The target was the RNA-binding protein Hfq from Pseudomonas syringae pv. tomato: MSKGHSLQDPYLNTLRKEKVGVSIYLVNGIKLQGTIESFDQFVILLKNTVSQMVYKHAISTVVPVRPIRLPSATDADGADAEPGNA

The starting design was a 67-residue minibinder: SEYVVKAKDPKEFKRIAEKLLEEHGYVIIAVPADEEEYKKFKNKIDKVIKELAKKFPNAPIIIRLVQ

Modelled complex:
Amino acid sequence: MSKGHSLQDPYLNTLRKEKVGVSIYLVNGIKLQGTIESFDQFVILLKNTVSQMVYKHAISTVVPVRPIRLPSATDADGADAEPGNA
Amino acid sequence: SEYVVKAKDPKEFKRIAEKLLEEHGYVIIAVPADEEEYKKFKNKIDKVIKELAKKFPNAPIIIRLVQ
């Protein structure tokens, strides 16, 4: 039943593209805030006054400061080309 | 437990980070680097970080880039 994809590219990519402020909660209760500048399969580059590499293995959740709209199958058909490979 | 780490030796980095993870359950490492230097640093320590994440699967690891 485990998906193993709780921090999948579409969610993070939407937050990055729309420059939505996020709170990243770590499993020990640490909270980090900023915008997502980039990410790959292991790490998120979170930016505010400093840049921080936040390793995904111990991230509990990524919470946007405002609602976001995730791509759907219908919307994906009309999406612009993006160099969003991470 | 924040401190500045010079990225000259991945083995020394691993030893220090491992000790801090054991003592505090997380580590924040401040590295004096711009974006290009951070890529070189990441490449040098990528294997070390993967080993630490396996050994401490619930312990946060954060690298803070400072200028």

The site lay along an Hfq strand running through Ser51, Met53 and Tyr55, with which the binder's second strand paired through backbone hydrogen bonds. The binder's second helix rested alongside, reaching Hfq Asp40, Phe42 and His57. Below, target residues carry the prefix Hfq, and all others belong to the binder. Structures and outcomes alike came from computer prediction, and none was measured in an experiment.

## Round 1: positions 26, 38 and 53

The starting design served as the first template, meaning the best design so far, and received p.Tyr26Met, p.Tyr38Leu and p.Ala53Ile. The original residues touched Hfq Ile30, Met53 and His57, respectively. Computed binding went up, and the variant became the template. Met26 and Ile53 kept the same partners, while Leu38 only grazed Hfq Met53. Isoleucine may have covered the histidine ring better than alanine, but no substitution was tested alone.

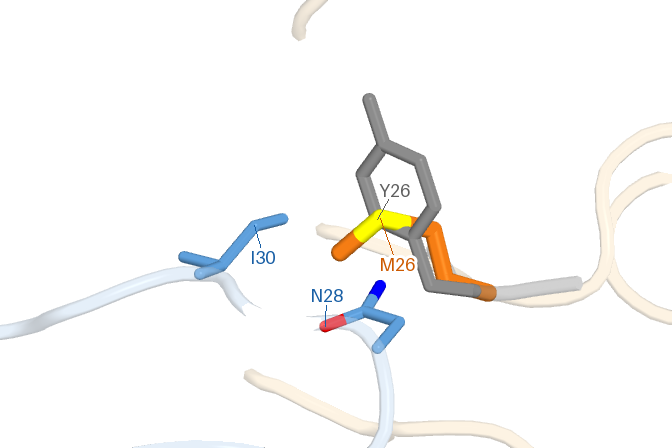
The p.Tyr26Met substitution near Hfq Asn28 and Ile30, with the old side chain gray, the new one orange and target residues blue. Here and below, any dashes link polar atoms that lie close in one sampled model; the text counts only contacts that most of the models share.

## Round 2: positions 5, 53 and 62

Next came p.Val5Ile, p.Ile53Lys and p.Ile62Glu. Val5 had no lasting target contact, Ile53 met Hfq His57, and Ile62 lay against Hfq Leu32 and Gln52. Computed binding fell sharply, and the template stayed. No reliable complex was predicted. One plausible cause was the cost of burying a charged glutamate beside the target's leucine.

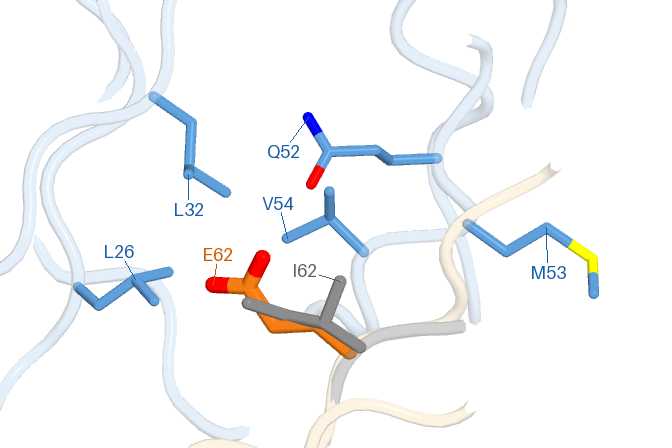
The p.Ile62Glu substitution, overlaid on the template's pose, near Hfq Leu26, Leu32 and Gln52.

## Round 3: positions 26, 60 and 62

This round combined p.Met26Arg, p.Pro60Leu and p.Ile62Thr. Met26 touched Hfq Ile30, and Ile62 touched Hfq Leu32 and Gln52. Pro60, just before the pairing strand, nestled among Hfq Leu26, Val27, Asn28 and Ala58. A large drop in computed binding ruled the variant out, and its placement was uncertain. Polar side chains probably suited these largely nonpolar surfaces poorly, and losing proline may have loosened the loop.

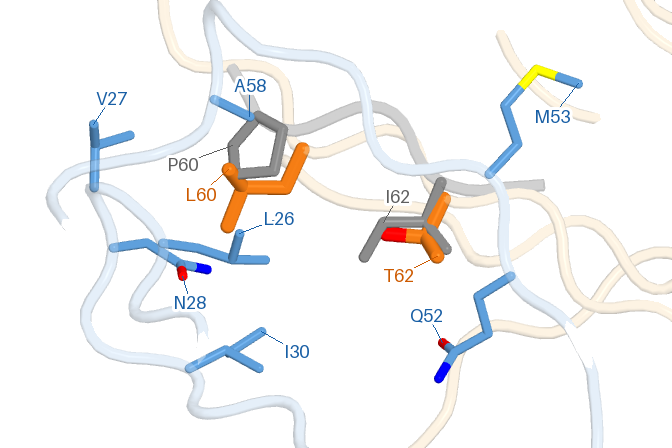
The p.Pro60Leu and p.Ile62Thr substitutions near Hfq Leu26, Asn28, Gln52 and Ala58.

## Round 4: positions 11, 42 and 62

Here p.Lys11Glu and p.Lys42Ile accompanied p.Ile62Glu. Lys11 had no steady partner, Lys42 brushed Hfq Asp40, Val43 and Met53, and Ile62 covered Hfq Leu32 and Gln52. Computed binding again went far down, leaving the template in place. The variant had no dependable bound position, and the repetition cast suspicion on the loss of Ile62.

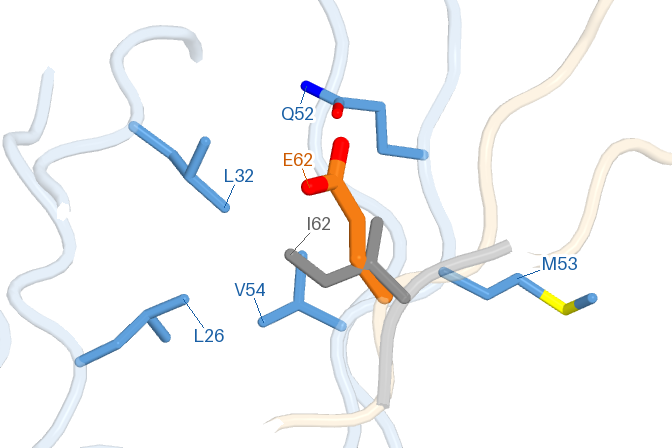
The p.Ile62Glu substitution, superimposed on the template's pose, beside Hfq Leu32, Gln52 and Val54.

## Round 5: positions 42, 60 and 61

The substitutions were p.Lys42Arg, p.Pro60Asn and p.Ile61Leu. Lys42 skimmed Hfq Asp40, Pro60 sat against the loop at Hfq Asn28, and Ile61 paired with the backbone of Hfq Tyr55 while touching Hfq His57. Computed binding dropped steeply, so none was kept. Without a trustworthy complex the cause was unclear, although proline and the beta-branched isoleucine may have shaped the start of the strand.

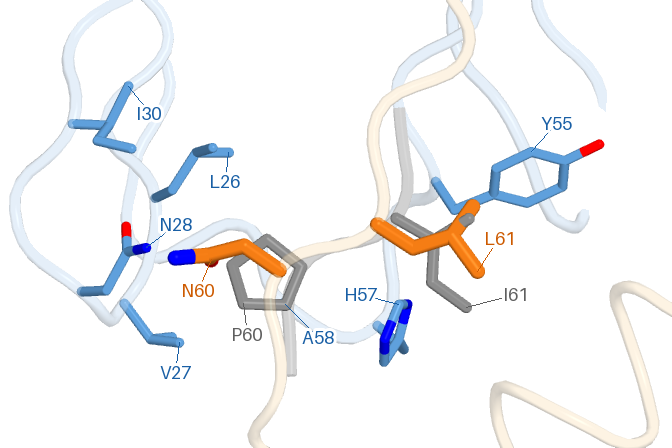
The p.Pro60Asn and p.Ile61Leu substitutions, overlaid on the template's pose, near Hfq Asn28, Tyr55 and His57.

## Round 6: positions 42, 53 and 64

This variant carried p.Lys42Ser, p.Ile53Val and p.Arg64Gln. Lys42 lay near Hfq Asp40, Ile53 touched Hfq His57, and Arg64 hydrogen-bonded to Hfq Gln52. Computed binding went down heavily, and the template stood. Ser42 had no steady contact, but Val53 kept its partner, and Gln64 kept the hydrogen bond while adding Hfq Val50. These modest shifts did not explain so large a fall.

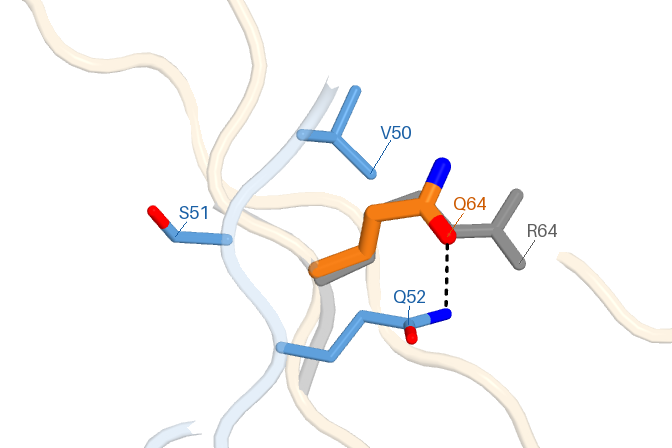
The p.Arg64Gln substitution beside Hfq Val50, Ser51 and Gln52.

## Round 7: positions 60 and 64

With p.Pro60Asp and p.Arg64Glu, acids replaced the proline beside Hfq Leu26 and Ala58 and the arginine bonded to Hfq Gln52. The pair sent computed binding far down and was discarded. No clear docking emerged, possibly because aspartate brought charge into a mostly nonpolar niche while removing proline's rigidity.

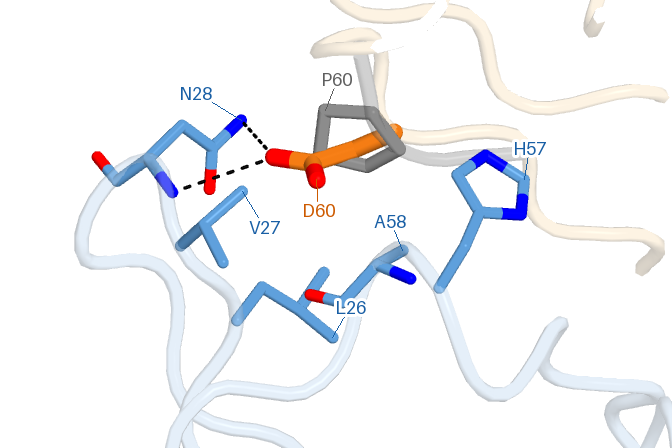
The p.Pro60Asp substitution among Hfq Leu26, Val27, Asn28 and Ala58.

## Round 8: positions 20 and 42

This round paired p.Leu20Thr, away from the interface, with p.Lys42Arg, where lysine only brushed Hfq Asp40, Val43 and Met53. Computed binding rose, and both entered the template. Arg42 formed a salt bridge with Hfq Asp40 and leaned on Hfq Met53, while Glu35 gained contacts with Hfq Leu45 and Ser51 but approached Hfq Glu37. Arginine's longer reach probably helped, which suggested that its companions had caused the fall in round 5.

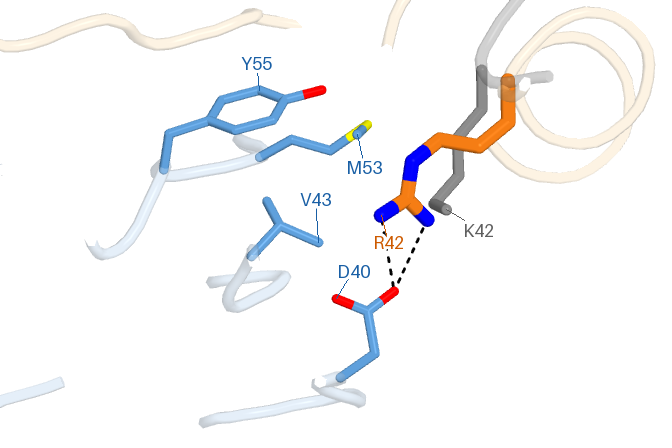
The p.Lys42Arg substitution near Hfq Asp40, Val43 and Met53.

## Round 9: positions 49, 63 and 65

The new template received p.Ile49Phe, p.Ile63Glu and p.Leu65Gln. Both isoleucines touched Hfq Tyr55, and the backbones of Ile63 and Leu65 paired with Hfq Met53 and Ser51. Computed binding fell a long way, and nothing was carried forward. The pairing survived, Phe49 still met Hfq Tyr55, and Glu63 hydrogen-bonded to that tyrosine, though Glu35 lost its contacts. The new bond may not have repaid the cost of placing a polar group in a hydrophobic patch.

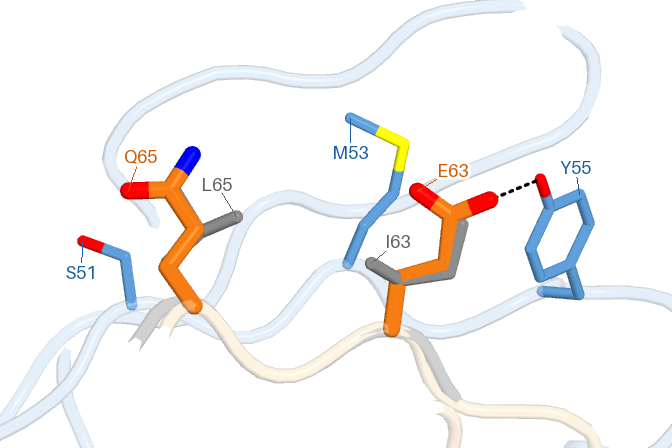
The p.Ile63Glu and p.Leu65Gln substitutions along Hfq Ser51, Met53 and Tyr55.

## Round 10: positions 50, 61 and 65

Then came p.Lys50Met, p.Ile61Thr and p.Leu65Phe. Lys50 rested on Hfq Phe42, while Ile61 and Leu65 paired with Hfq Tyr55 and Ser51. Computed binding went down, so the template was retained. Met50 shifted to Hfq Tyr55 and Phe65 added Hfq Met53, but Thr61 lost the backbone bond. Fraying of the strand pair may have outweighed the added packing.

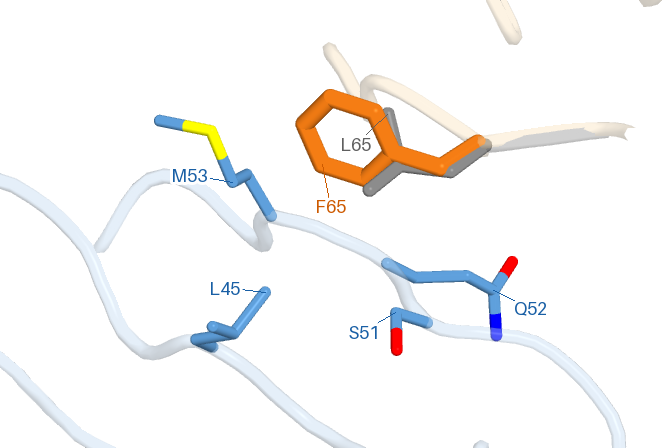
The p.Leu65Phe substitution near Hfq Leu45, Ser51 and Met53.

## Round 11: positions 13, 18 and 24

In the first helix, p.Phe13Leu, p.Glu18Ala and p.His24Leu replaced residues with no lasting target contact. Computed binding went up, making this the template. The new residues also stayed off the target, but Pro60 regained Hfq Val27 and Ile63 regained Hfq Met53. Leucine and alanine favor helices, so an indirect effect through the fold was possible.

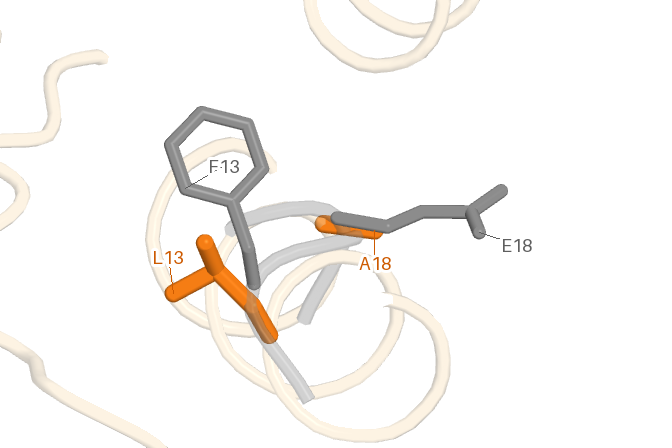
The p.Phe13Leu and p.Glu18Ala substitutions, with no Hfq residue near enough to draw.

## Round 12: positions 35, 45 and 46

The second helix took p.Glu35Ala, p.Ile45Thr and p.Asp46Glu. Glu35 formed a salt bridge with Hfq Lys47 and contacted Hfq Leu45 and Ser51, close to the like-charged Hfq Glu37. Ile45 grazed Hfq Tyr55, to which Asp46 hydrogen-bonded. Computed binding held about level, and the template stayed. None of the new residues kept a steady contact, suggesting that the old interactions contributed little overall.

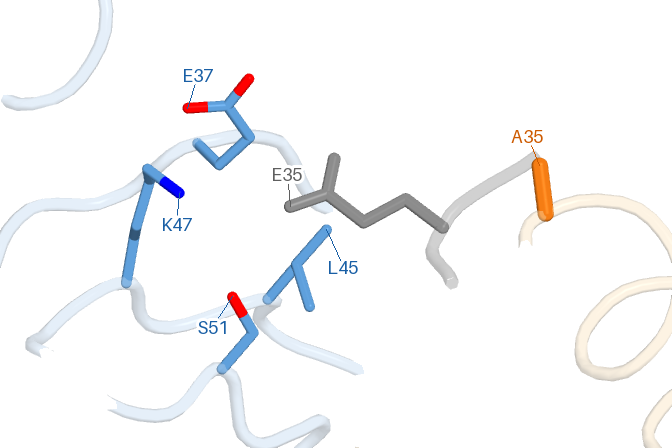
The p.Glu35Ala substitution near Hfq Glu37, Leu45, Lys47 and Ser51.

## Round 13: positions 35 and 56

Here p.Glu35Ala, removing the acid beside Hfq Lys47 and Glu37, joined p.Phe56Tyr, at a loop residue that skimmed Hfq His57. Computed binding was essentially unchanged, and neither was adopted. Ala35 just reached Hfq Leu45, and Tyr56 behaved like phenylalanine. Attraction and repulsion at Glu35 may have roughly cancelled.

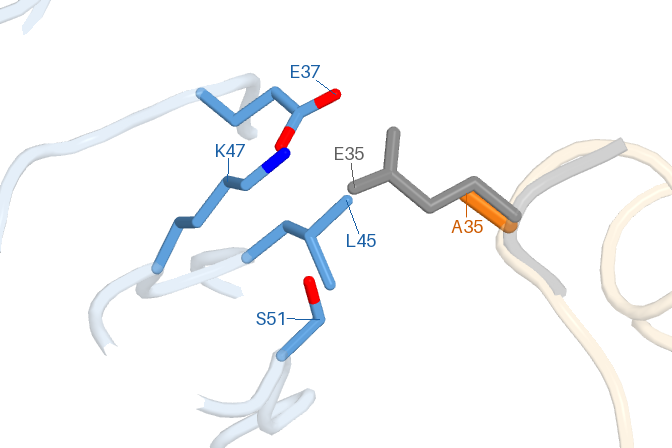
The p.Glu35Ala substitution facing Hfq Glu37, Leu45 and Lys47.

## Round 14: positions 59 and 63

This round tested p.Ala59Asp and p.Ile63Tyr. The Ala59 backbone bonded to Hfq His57, and Ile63 lay against Hfq Met53 and Tyr55. Computed binding plunged, and the variant was set aside. Those contacts persisted and Tyr63 added a hydrogen bond to Hfq Tyr55, while Glu35 lost contacts. As in round 9, position 63 may have preferred a compact nonpolar residue, though Asp59 could have shared the blame.

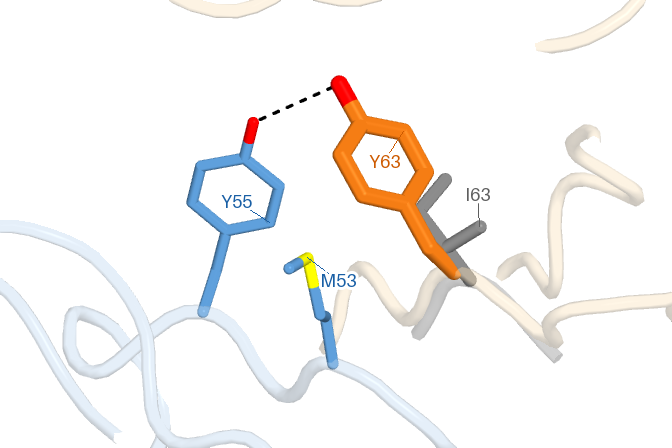
The p.Ile63Tyr substitution beside Hfq Met53 and Tyr55.

## Round 15: positions 3, 35 and 65

The variant combined p.Tyr3Glu, p.Glu35Arg and p.Leu65Ala. Tyr3 touched Hfq Ile30, Glu35 bridged to Hfq Lys47, and Leu65 paired with Hfq Ser51. Computed binding declined, and the template remained. Arg35 made a salt bridge with Hfq Glu37 and Ala65 kept the pairing, but Glu3 left the target and neighboring strand contacts with Hfq Met53 and Val54 disappeared. Lost hydrophobic packing probably outweighed the new charge pair.

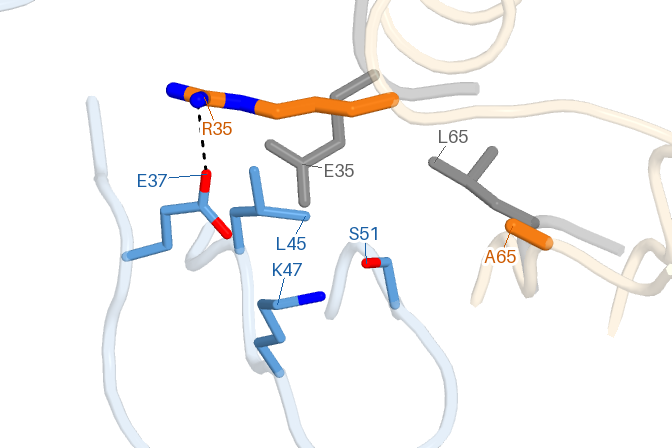
The p.Glu35Arg and p.Leu65Ala substitutions near Hfq Glu37, Lys47 and Ser51.

## Round 16: positions 42, 50 and 60

The substitutions were p.Arg42His, p.Lys50Val and p.Pro60Leu. Arg42 bridged to Hfq Asp40, Lys50 touched Hfq Phe42, and Pro60 occupied its niche by Hfq Leu26. Computed binding went down sharply, and the template was kept. The binder could not be placed reliably, as with every variant lacking Pro60, although the shorter, mostly neutral histidine may also have hurt.

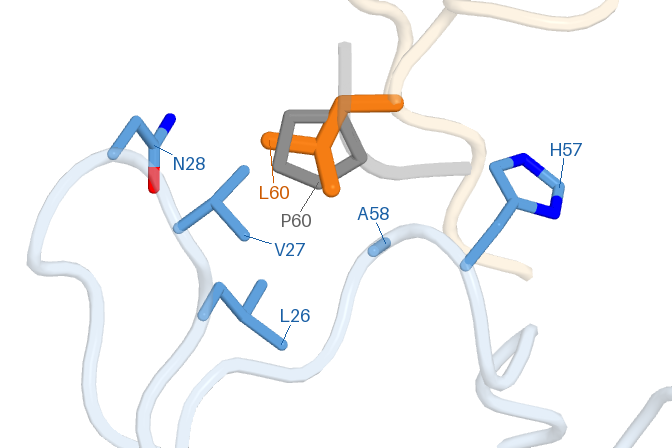
The p.Pro60Leu substitution among Hfq Leu26, Val27, Asn28 and Ala58.

## What the predictions favored

The best design came from round 11, with computed binding far above the start: SEYVVKAKDPKELKRIAAKTLEELGMVIIAVPADEEELKKFRNKIDKVIKELIKKFPNAPIIIRLVQ

It carried p.Tyr26Met, p.Tyr38Leu and p.Ala53Ile, then p.Leu20Thr and p.Lys42Arg, and lastly p.Phe13Leu, p.Glu18Ala and p.His24Leu.

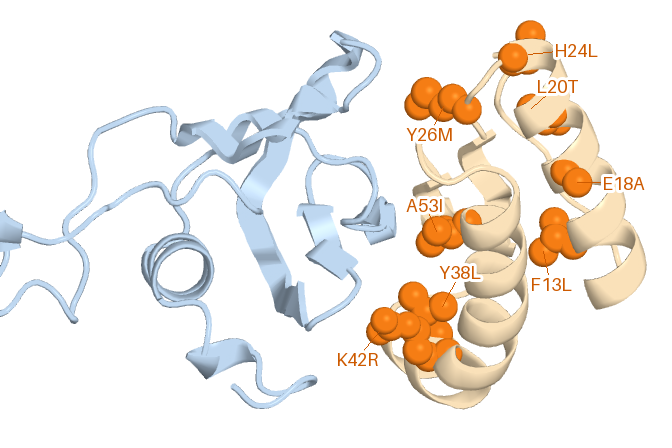
The final complex, with Hfq pale blue, the binder pale orange and side chains that differ from the start as orange spheres.

The predictions favored a binder strand paired with Hfq Tyr55, Met53 and Ser51 through Ile61, Ile63 and Leu65. They preferred a rigid Pro60 at its entrance and nonpolar, beta-branched side chains at positions 61 to 63, with Ile62 covering Hfq Leu32 and Val54. On the adjoining helix, they favored a long, positive Arg42 facing Hfq Asp40 and a hydrophobic Ile53 against Hfq His57, whereas Glu35 appeared dispensable.

They disfavored replacing Pro60 or putting polar or charged residues at positions 61 to 63, even when a new hydrogen bond formed. Because substitutions always came in groups, each of these preferences remained an inference.